A nanobody against ribosomal protein bS6, mutation by mutation

The target was small ribosomal subunit protein bS6 from Thermus thermophilus: MRRYEVNIVLNPNLDQSQLALEKEIIQRALENYGARVEKVEELGLRRLAYPIAKDPQGYFLWYQVEMPEDRVNDLARELRIRDNVRRVMVVKSQEPFLANA

The starting nanobody, numbered sequentially along its chain, was: QVQLVESGGGLVQPGGSLRLSCAASGFASLPGFPRYMGWFRQAPGQGLEAVAAINVLSGSTYYADSVKGRFTISRDNSKNTLYLQMNSLRAEDTAVYYCAAQVLVFSESPTFEFYWGQGTLVTVSS

This is the structural model for those sequences.
Amino acid sequence: MRRYEVNIVLNPNLDQSQLALEKEIIQRALENYGARVEKVEELGLRRLAYPIAKDPQGYFLWYQVEMPEDRVNDLARELRIRDNVRRVMVVKSQEPFLANA
Amino acid sequence: QVQLVESGGGLVQPGGSLRLSCAASGFASLPGFPRYMGWFRQAPGQGLEAVAAINVLSGSTYYADSVKGRFTISRDNSKNTLYLQMNSLRAEDTAVYYCAAQVLVFSESPTFEFYWGQGTLVTVSS
């Protein structure tokens, strides 16, 4: 078990019920892969550096989880199956800030 | 445009205290979101050293071993201002201190981008 940050970019054009469905599916996938959700931040619409699927924005979600490290790649692949999930990036929460400086 | 502006540096005697501030602006125009903010330092003739960092979303903190128990990083959520409280200062804490932000950017490939202030000098000398 290690701490991870799960970063998700959704289709920016979802209505409230579509967004709620995608968030519920994400929560179920996290649970199925043994992730314990410690915090969720719904960052909302933000600009992209380059358009994804011709959209200049994405809808950003952030999850802090504790989960088995050997399940992380499978979780990421599962999350990417949904058409409305445009990007998934999972990073270790404990990775040193300086390691990328 | 992102700006990070440090203040609070100066000359202090060993055992003294200083509080560094970093005013941050312009993140709303970035393609992505800030993940970490922190303080780095560079002593004369030495490489860059991470001092302290805070995860912008979780509030989790990190400290270099050399400053644990003496330094405290914090952030004012309403003012987008980062602080470093430095207590029990020692001569080896003498350095230029930089405020930095790590931003997760989604483009064709997710990447980390770093934004830096210009630095503030801290001198600890008797």
């Amino acid at each position: 078990m290690r701490r991870y940050e799960v970063n998700i970019v959704l289709n920016p054009n979802l209505d409230q019920s579509q967004l709620a469905l995608e968030k519920e599916i994400i929560q179920r996938a996290l649970e199925n892969y043994g992730a314990r959700v410690e915090k969720v931040e719904e960052l909302g619409l933000r600009r992209l550096a380059y358009p994804i699927a011709k959209d200049p924005q994405g809808y950003f979600l952030w999850y802090q989880v504790e989960m088995p490290e050997d399940r992380v790649n499978d979780l990421a692949r599962e999350l990417r199956i949904r058409d409305n999930v445009r990007r998934v990036m999972v990073v270790k929460s404990q990775e040193p800030f300086l390691a990328n400086a | 445009q992102v700006q990070l502006v440090e203040s609070g540096g100066g000359l202090v005697q060993p055992g003294g205290s200083l509080r560094l501030s970093c005013a941050a602006s312009g993140f709303a125009s970035l393609p992505g979101f800030p993940r970490y903010m922190g303080w780095f330092r560079q002593a004369p003739g030495q490489g860059l050293e991470a001092v302290a960092a805070i995860n912008v979303l979780s509030g989790s903190t990190y400290y270099a071993d050399s400053v644990k128990g003496r330094f405290t990083i914090s952030r004012d959520n309403s003012k987008n201002t980062l602080y470093l409280q430095m207590n029990s200062l020692r001569a080896e804490d003498t350095a230029v201190y930089y405020c930095a932000a790590q931003v997760l950017v989604f483009s064709e490939s997710p990447t980390f981008e770093f934004y830096w202030g210009q630095g503030t000098l801290v001198t600890v000398s008797s």

Every structure and outcome here is a model's prediction, not an experimental result.

The first design, F33V+R35G+A101V+F112H, left predicted binding about unchanged. In the binder's CDR1, Val33 kept Phe33's packing on target Leu43 and Phe60 but lost Arg46 and Trp62, while removing Arg35 cost a salt bridge to target Glu5. In CDR3, Val101 made no lasting contact, and His112 left target Met89 for Pro96 and a hydrogen bond to Asn100. Gains may have offset losses, and the starting sequence remained the incumbent.

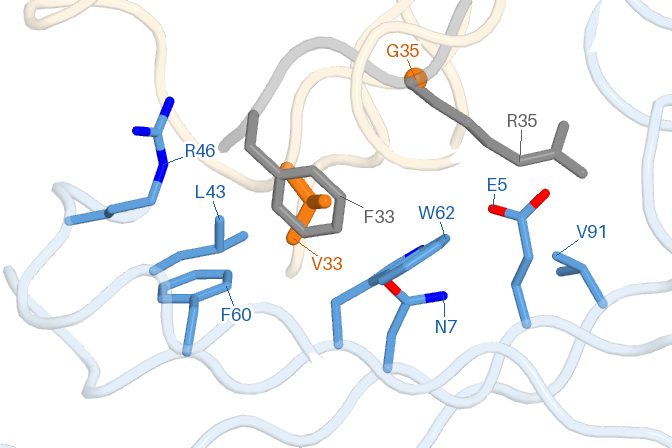
F33V and R35G near target Glu5, Leu43, Arg46, Phe60 and Trp62, with old side chains in gray, new ones in orange and target residues in blue. In every panel, a dashed line is a polar contact in that particular model; a bond that most other predictions lack is treated as absent in the text.

On F33I, the computed verdict was beneficial. Binder Ile33 held on to target Leu43 and Phe60 and traded Arg46 and Trp62 for Asn7, while the binder's Arg35 and Phe112 both picked up target Val91. This hydrophobic patch of the target's sheet apparently did not need an aromatic partner. The design became the incumbent.

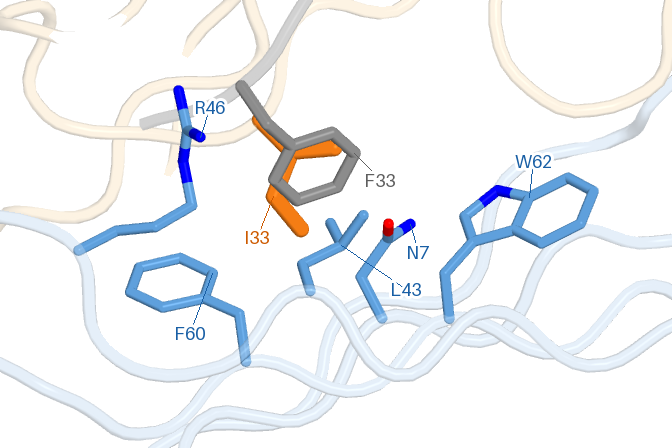
F33I among target Asn7, Leu43, Arg46, Phe60 and Trp62.

For E108P, the model expected binding to hold. Glu108 in CDR3 had only grazed target Arg87, whereas proline lay against target Tyr50. Binder Ser107 gained contacts too, but both recent contacts with target Val91 disappeared, perhaps cancelling the benefit. The incumbent stayed.

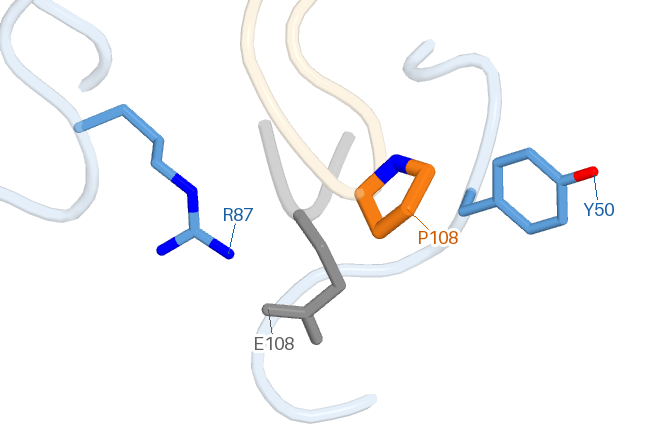
E108P beside target Tyr50 and Arg87.

The A53M+Y62W+Q102W+P110W design was predicted to engage the target far less strongly than the incumbent, and was dropped. The original residues had rested on target Phe97, Leu98 and Met89. The model could not place the mutant reliably, so there were no new contacts to read. Four larger side chains plausibly crowded the interface, though none could be blamed individually.

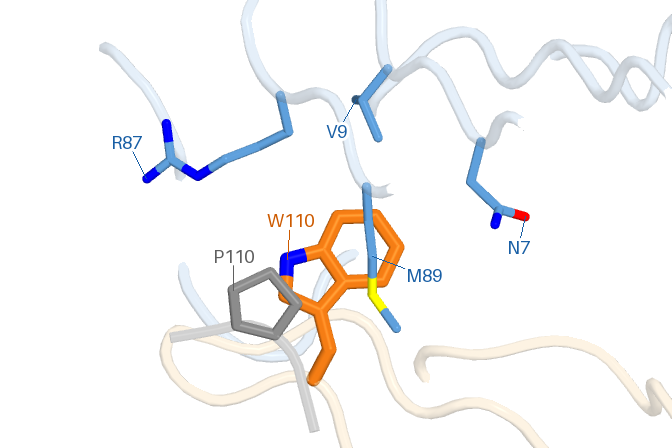
P110W with target Asn7, Val9, Arg87 and Met89.

Think of I33Y+S107G+E108P+T111R as a predicted upgrade to binding. Binder Tyr33 still packed on target Leu43 and Phe60, regained Arg46 and hydrogen-bonded to Asn7. A ring with a hydroxyl tip seems well suited to a greasy patch with a polar edge. In CDR3, Pro108 took over Ser107's packing on target Tyr50 and its backbone hydrogen bond to Arg87, while Gly107 and Arg111 only brushed the surface. All four mutations went forward, sharing the credit.

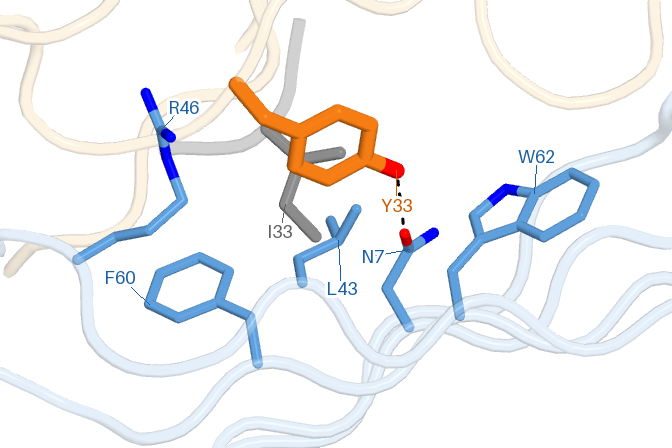
I33Y among target Asn7, Leu43, Arg46, Phe60 and Trp62.

Binding-wise, R35Y+N55D+S60T+S109A was predicted to be impaired. Target Glu5 had been held by a salt bridge from binder Arg35 and a hydrogen bond from binder Asn55. The new Tyr35 hydrogen-bonded to target Glu5 and Asn7, but the positive charge was gone and Asp55 put a negative one close by. Repulsion is a likely explanation, since binder Thr60 and Ala109 had little or no contact. The incumbent stood.

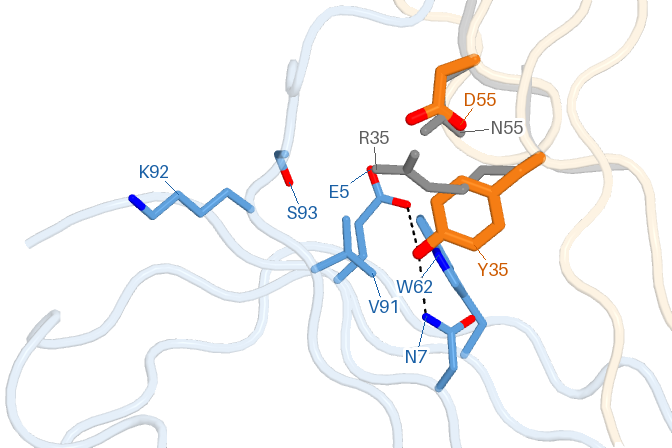
R35Y and N55D around target Glu5, Asn7, Val91 and Lys92.

The model judged L57F+V103T+F106I+P108Y inconsequential for binding. Binder Phe57 and Tyr108 reproduced their predecessors' contacts, and Thr103 stayed off the target. Ile106 in CDR3 exchanged target Met89 for Leu48 while keeping Val9, Phe60 and Arg87. A flat result from a group can hide opposing effects, but the design was not adopted.

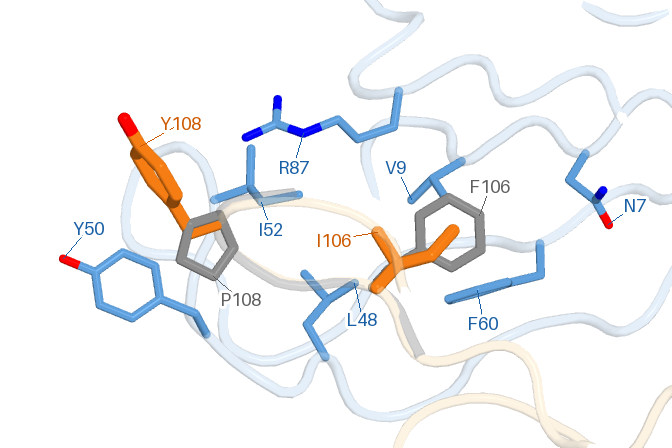
F106I and P108Y with target Val9, Leu48, Tyr50, Phe60 and Arg87.

For V103A+F106I, binding was expected to rise. Binder position 103 had no stable contact before or after. Ile106 let go of target Arg87 and Met89 and sat among Val9, Leu48 and Phe60, preserving the backbone hydrogen bond with Ala49. A branched aliphatic side chain may fit that hydrophobic cluster more neatly than a ring. Both mutations joined the incumbent.

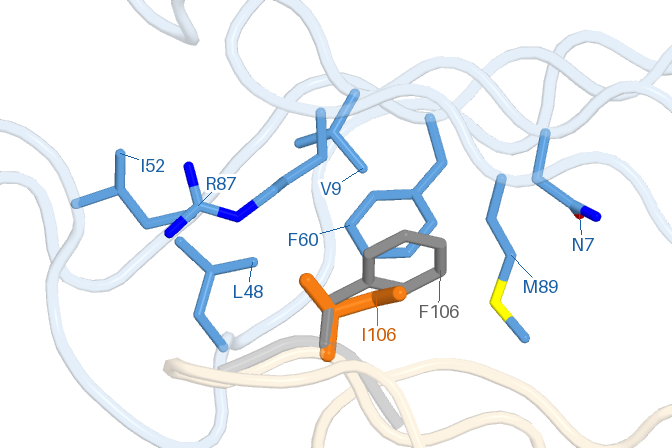
F106I among target Val9, Leu48, Phe60, Arg87 and Met89.

The L57F+P108Y design engaged the target less strongly than the incumbent in the model, and was set aside. Phe57 in CDR2 touched target Glu41, Leu43 and Trp62 as leucine had, but its neighbor Ser58 lost contact with Trp62. Binder Tyr108 made a backbone hydrogen bond to target Arg87 and gave up proline's packing on Tyr50. Both mutations had appeared in an earlier neutral design, so their cost may have been masked there or depended on context.

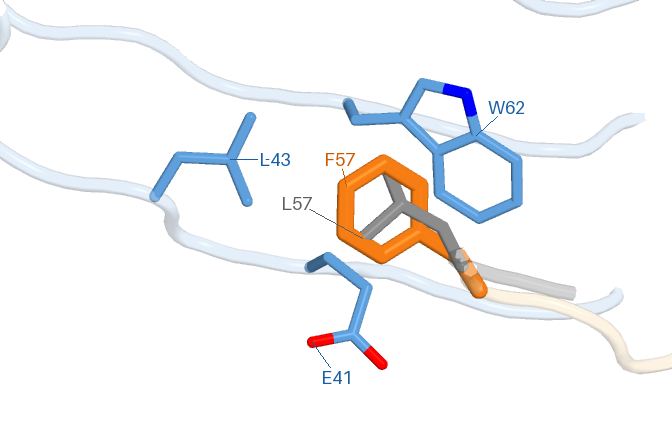
L57F against target Glu41, Leu43 and Trp62.

L57M is best read as a neutral mutation for predicted binding. Methionine kept binder Leu57's backbone hydrogen bond to target Lys39 and its packing on Glu41, Leu43 and Trp62, suggesting that a flexible hydrophobic residue of similar size could do the same job. The incumbent kept leucine.

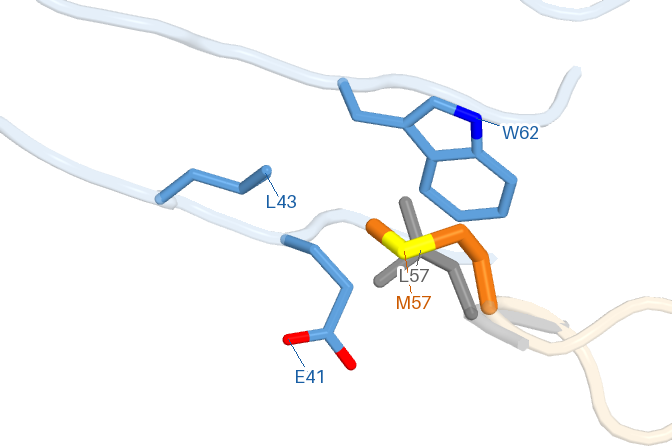
L57M against target Glu41, Leu43 and Trp62.

With P34V, modelled binding was essentially unchanged. Pro34 in CDR1 had only skimmed target Arg46, and valine made no persistent contact. The loop did not seem to depend on proline's rigidity here, and the mutation was not carried forward.

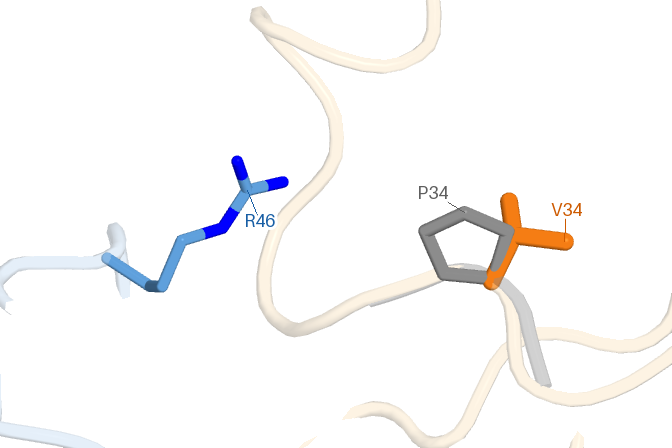
P34V near target Arg46.

On the reversion I106F, the computed verdict was detrimental. The restored ring regained target Arg87 and Met89 but lost Leu48 and Phe60. CDR1 contacts changed as well, with binder Tyr33 losing its hydrogen bond to target Asn7. This single mutation showed that isoleucine itself was favored in this background, probably for its fit to the hydrophobic cluster, and the incumbent kept it.

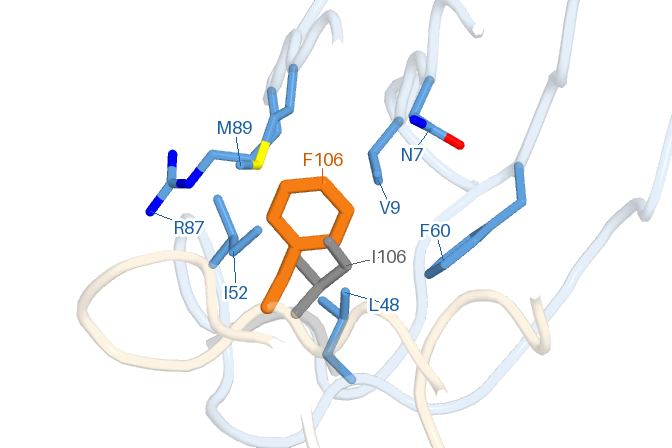
I106F among target Val9, Leu48, Phe60, Arg87 and Met89.

For N55S+I106F+G107S+R111T, the model expected binding to fall sharply. Binder Ser55 lost asparagine's hydrogen bond to target Glu5, and Phe106 lost both the packing on target Leu48 and the backbone bond with Ala49. Binder positions 107 and 111 were marginal before and after. The whole nanobody shifted, and CDR1 shed backbone bonds to target Arg46 and Arg47. Several anchors seem to have loosened together, and the design was discarded.

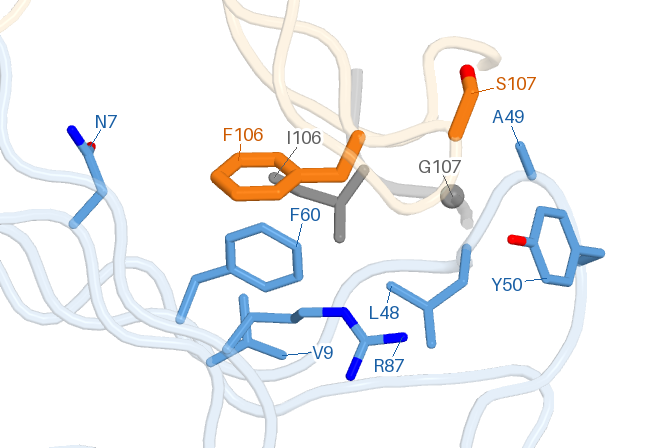
I106F and G107S with target Val9, Leu48, Ala49, Tyr50 and Phe60.

The P110Y design was predicted to engage the target about as strongly as the incumbent. Tyrosine kept this CDR3 position on target Met89 and also reached Val91, but binder Leu104 and Phe112 came off Met89. The larger ring appeared mostly to redistribute packing, and proline stayed.

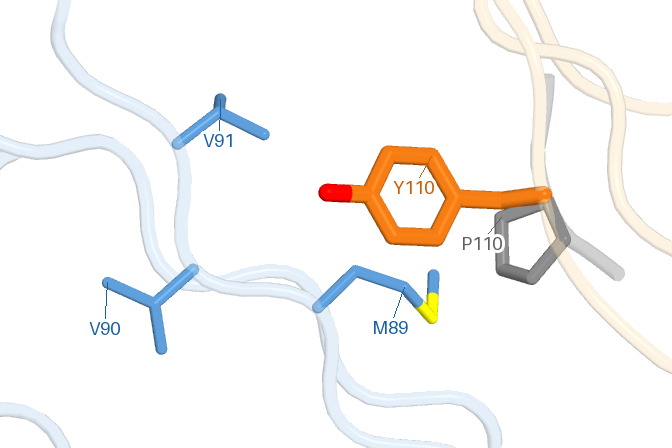
P110Y beside target Met89, Val90 and Val91.

Think of A28W+S29V+L30E+Y36M as neutral for computed binding. Binder Trp28 and Glu30 bonded to target Arg46 through their backbones, which may explain the tolerance for such different side chains, and Val29 had no firm contact. Binder Met36 stayed on target Phe97 but lost tyrosine's hydrogen bond to the backbone of Ser93. The incumbent was retained.

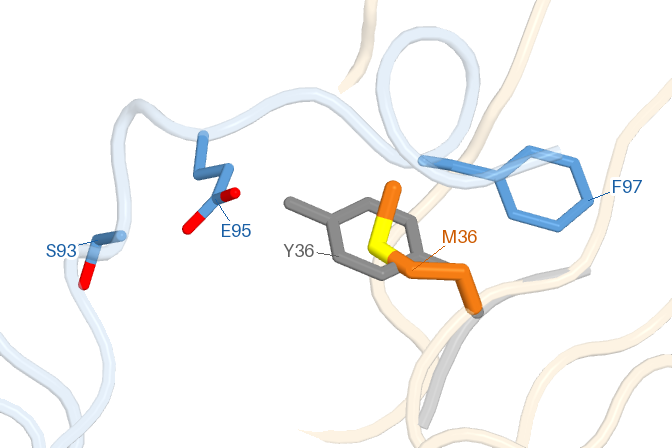
Y36M near target Ser93, Glu95 and Phe97.

Binding-wise, F27Q+A100V+G107I+P110V was predicted to be severely impaired, and it went no further. Binder Val100 packed on target Phe97, and Val110 kept the contact with target Met89. Where binder Gly107 had hardly touched, isoleucine pressed against target Val9, Leu48, Tyr50, Ile52 and Arg87. Meanwhile the binder's Gln27, Gly32 and Tyr33 lacked the former hydrogen bonds to target Arg46, Arg47 and Asn7, respectively. Bulk at 107 may have disturbed CDR1, although no design isolated it.

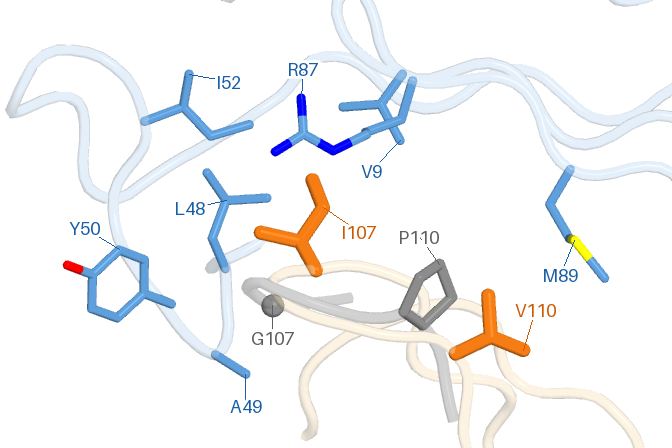
G107I and P110V with target Val9, Leu48, Tyr50, Ile52, Arg87 and Met89.

The model judged V56T beneficial for binding, making it the incumbent. Neither valine nor threonine at this CDR2 position made lasting contact with the target. Binder Pro108 regained its backbone hydrogen bond to target Arg87, but that was in another loop, and the contacts do not clearly explain the gain.

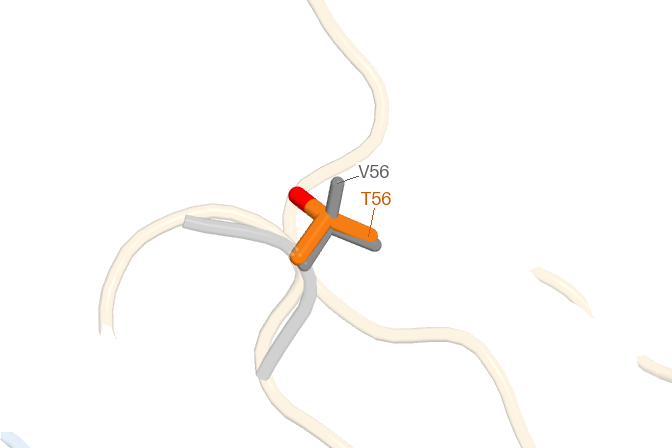
V56T, with no target residue close enough to be drawn.

That design was the best overall, with predicted binding far better than the starting nanobody's and a confidently modelled interface. It carried F33Y+V56T+V103A+F106I+S107G+E108P+T111R: QVQLVESGGGLVQPGGSLRLSCAASGFASLPGYPRYMGWFRQAPGQGLEAVAAINTLSGSTYYADSVKGRFTISRDNSKNTLYLQMNSLRAEDTAVYYCAAQALVIGPSPRFEFYWGQGTLVTVSS

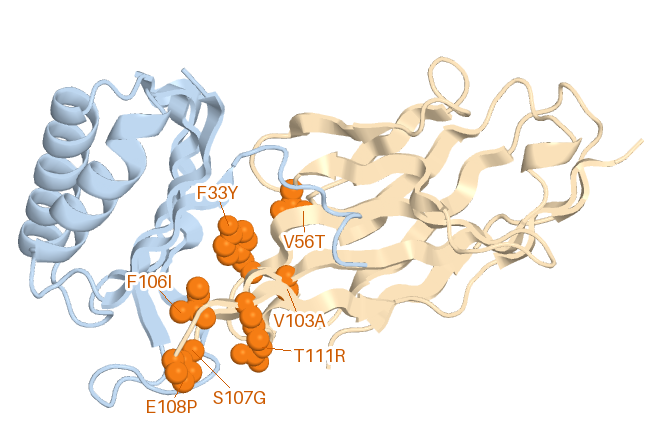
The final complex, with the target in pale blue, the binder in pale orange and side chains that differ from the start as orange spheres.

The predictions favor a binder that covers the hydrophobic face of the bS6 sheet while pairing with its polar residues. At binder position 33, isoleucine beat phenylalanine, and the best design used tyrosine to pack on target Leu43 and Phe60 and bond to Asn7. At 106, isoleucine was preferred to phenylalanine against target Val9, Leu48 and Phe60. Leucine or methionine at 57 suited target Leu43 and Trp62, and the binder's positive Arg35 and neutral Asn55 complemented target Glu5.

Around that core, the favored design kept CDR1 backbone bonds to target Arg46 and Arg47, a compact Gly107 and Pro108 beside target Tyr50, and aromatic residues at 36, 40 and 114 around target Phe97. Threonine was preferred to valine at 56, for unclear reasons. The warnings all come from grouped mutations, so they are less certain: the predictions argue against an acidic residue near target Glu5, a bulky side chain at binder 107, rings at 57 and 108 together, and enlarging several already packed residues at once.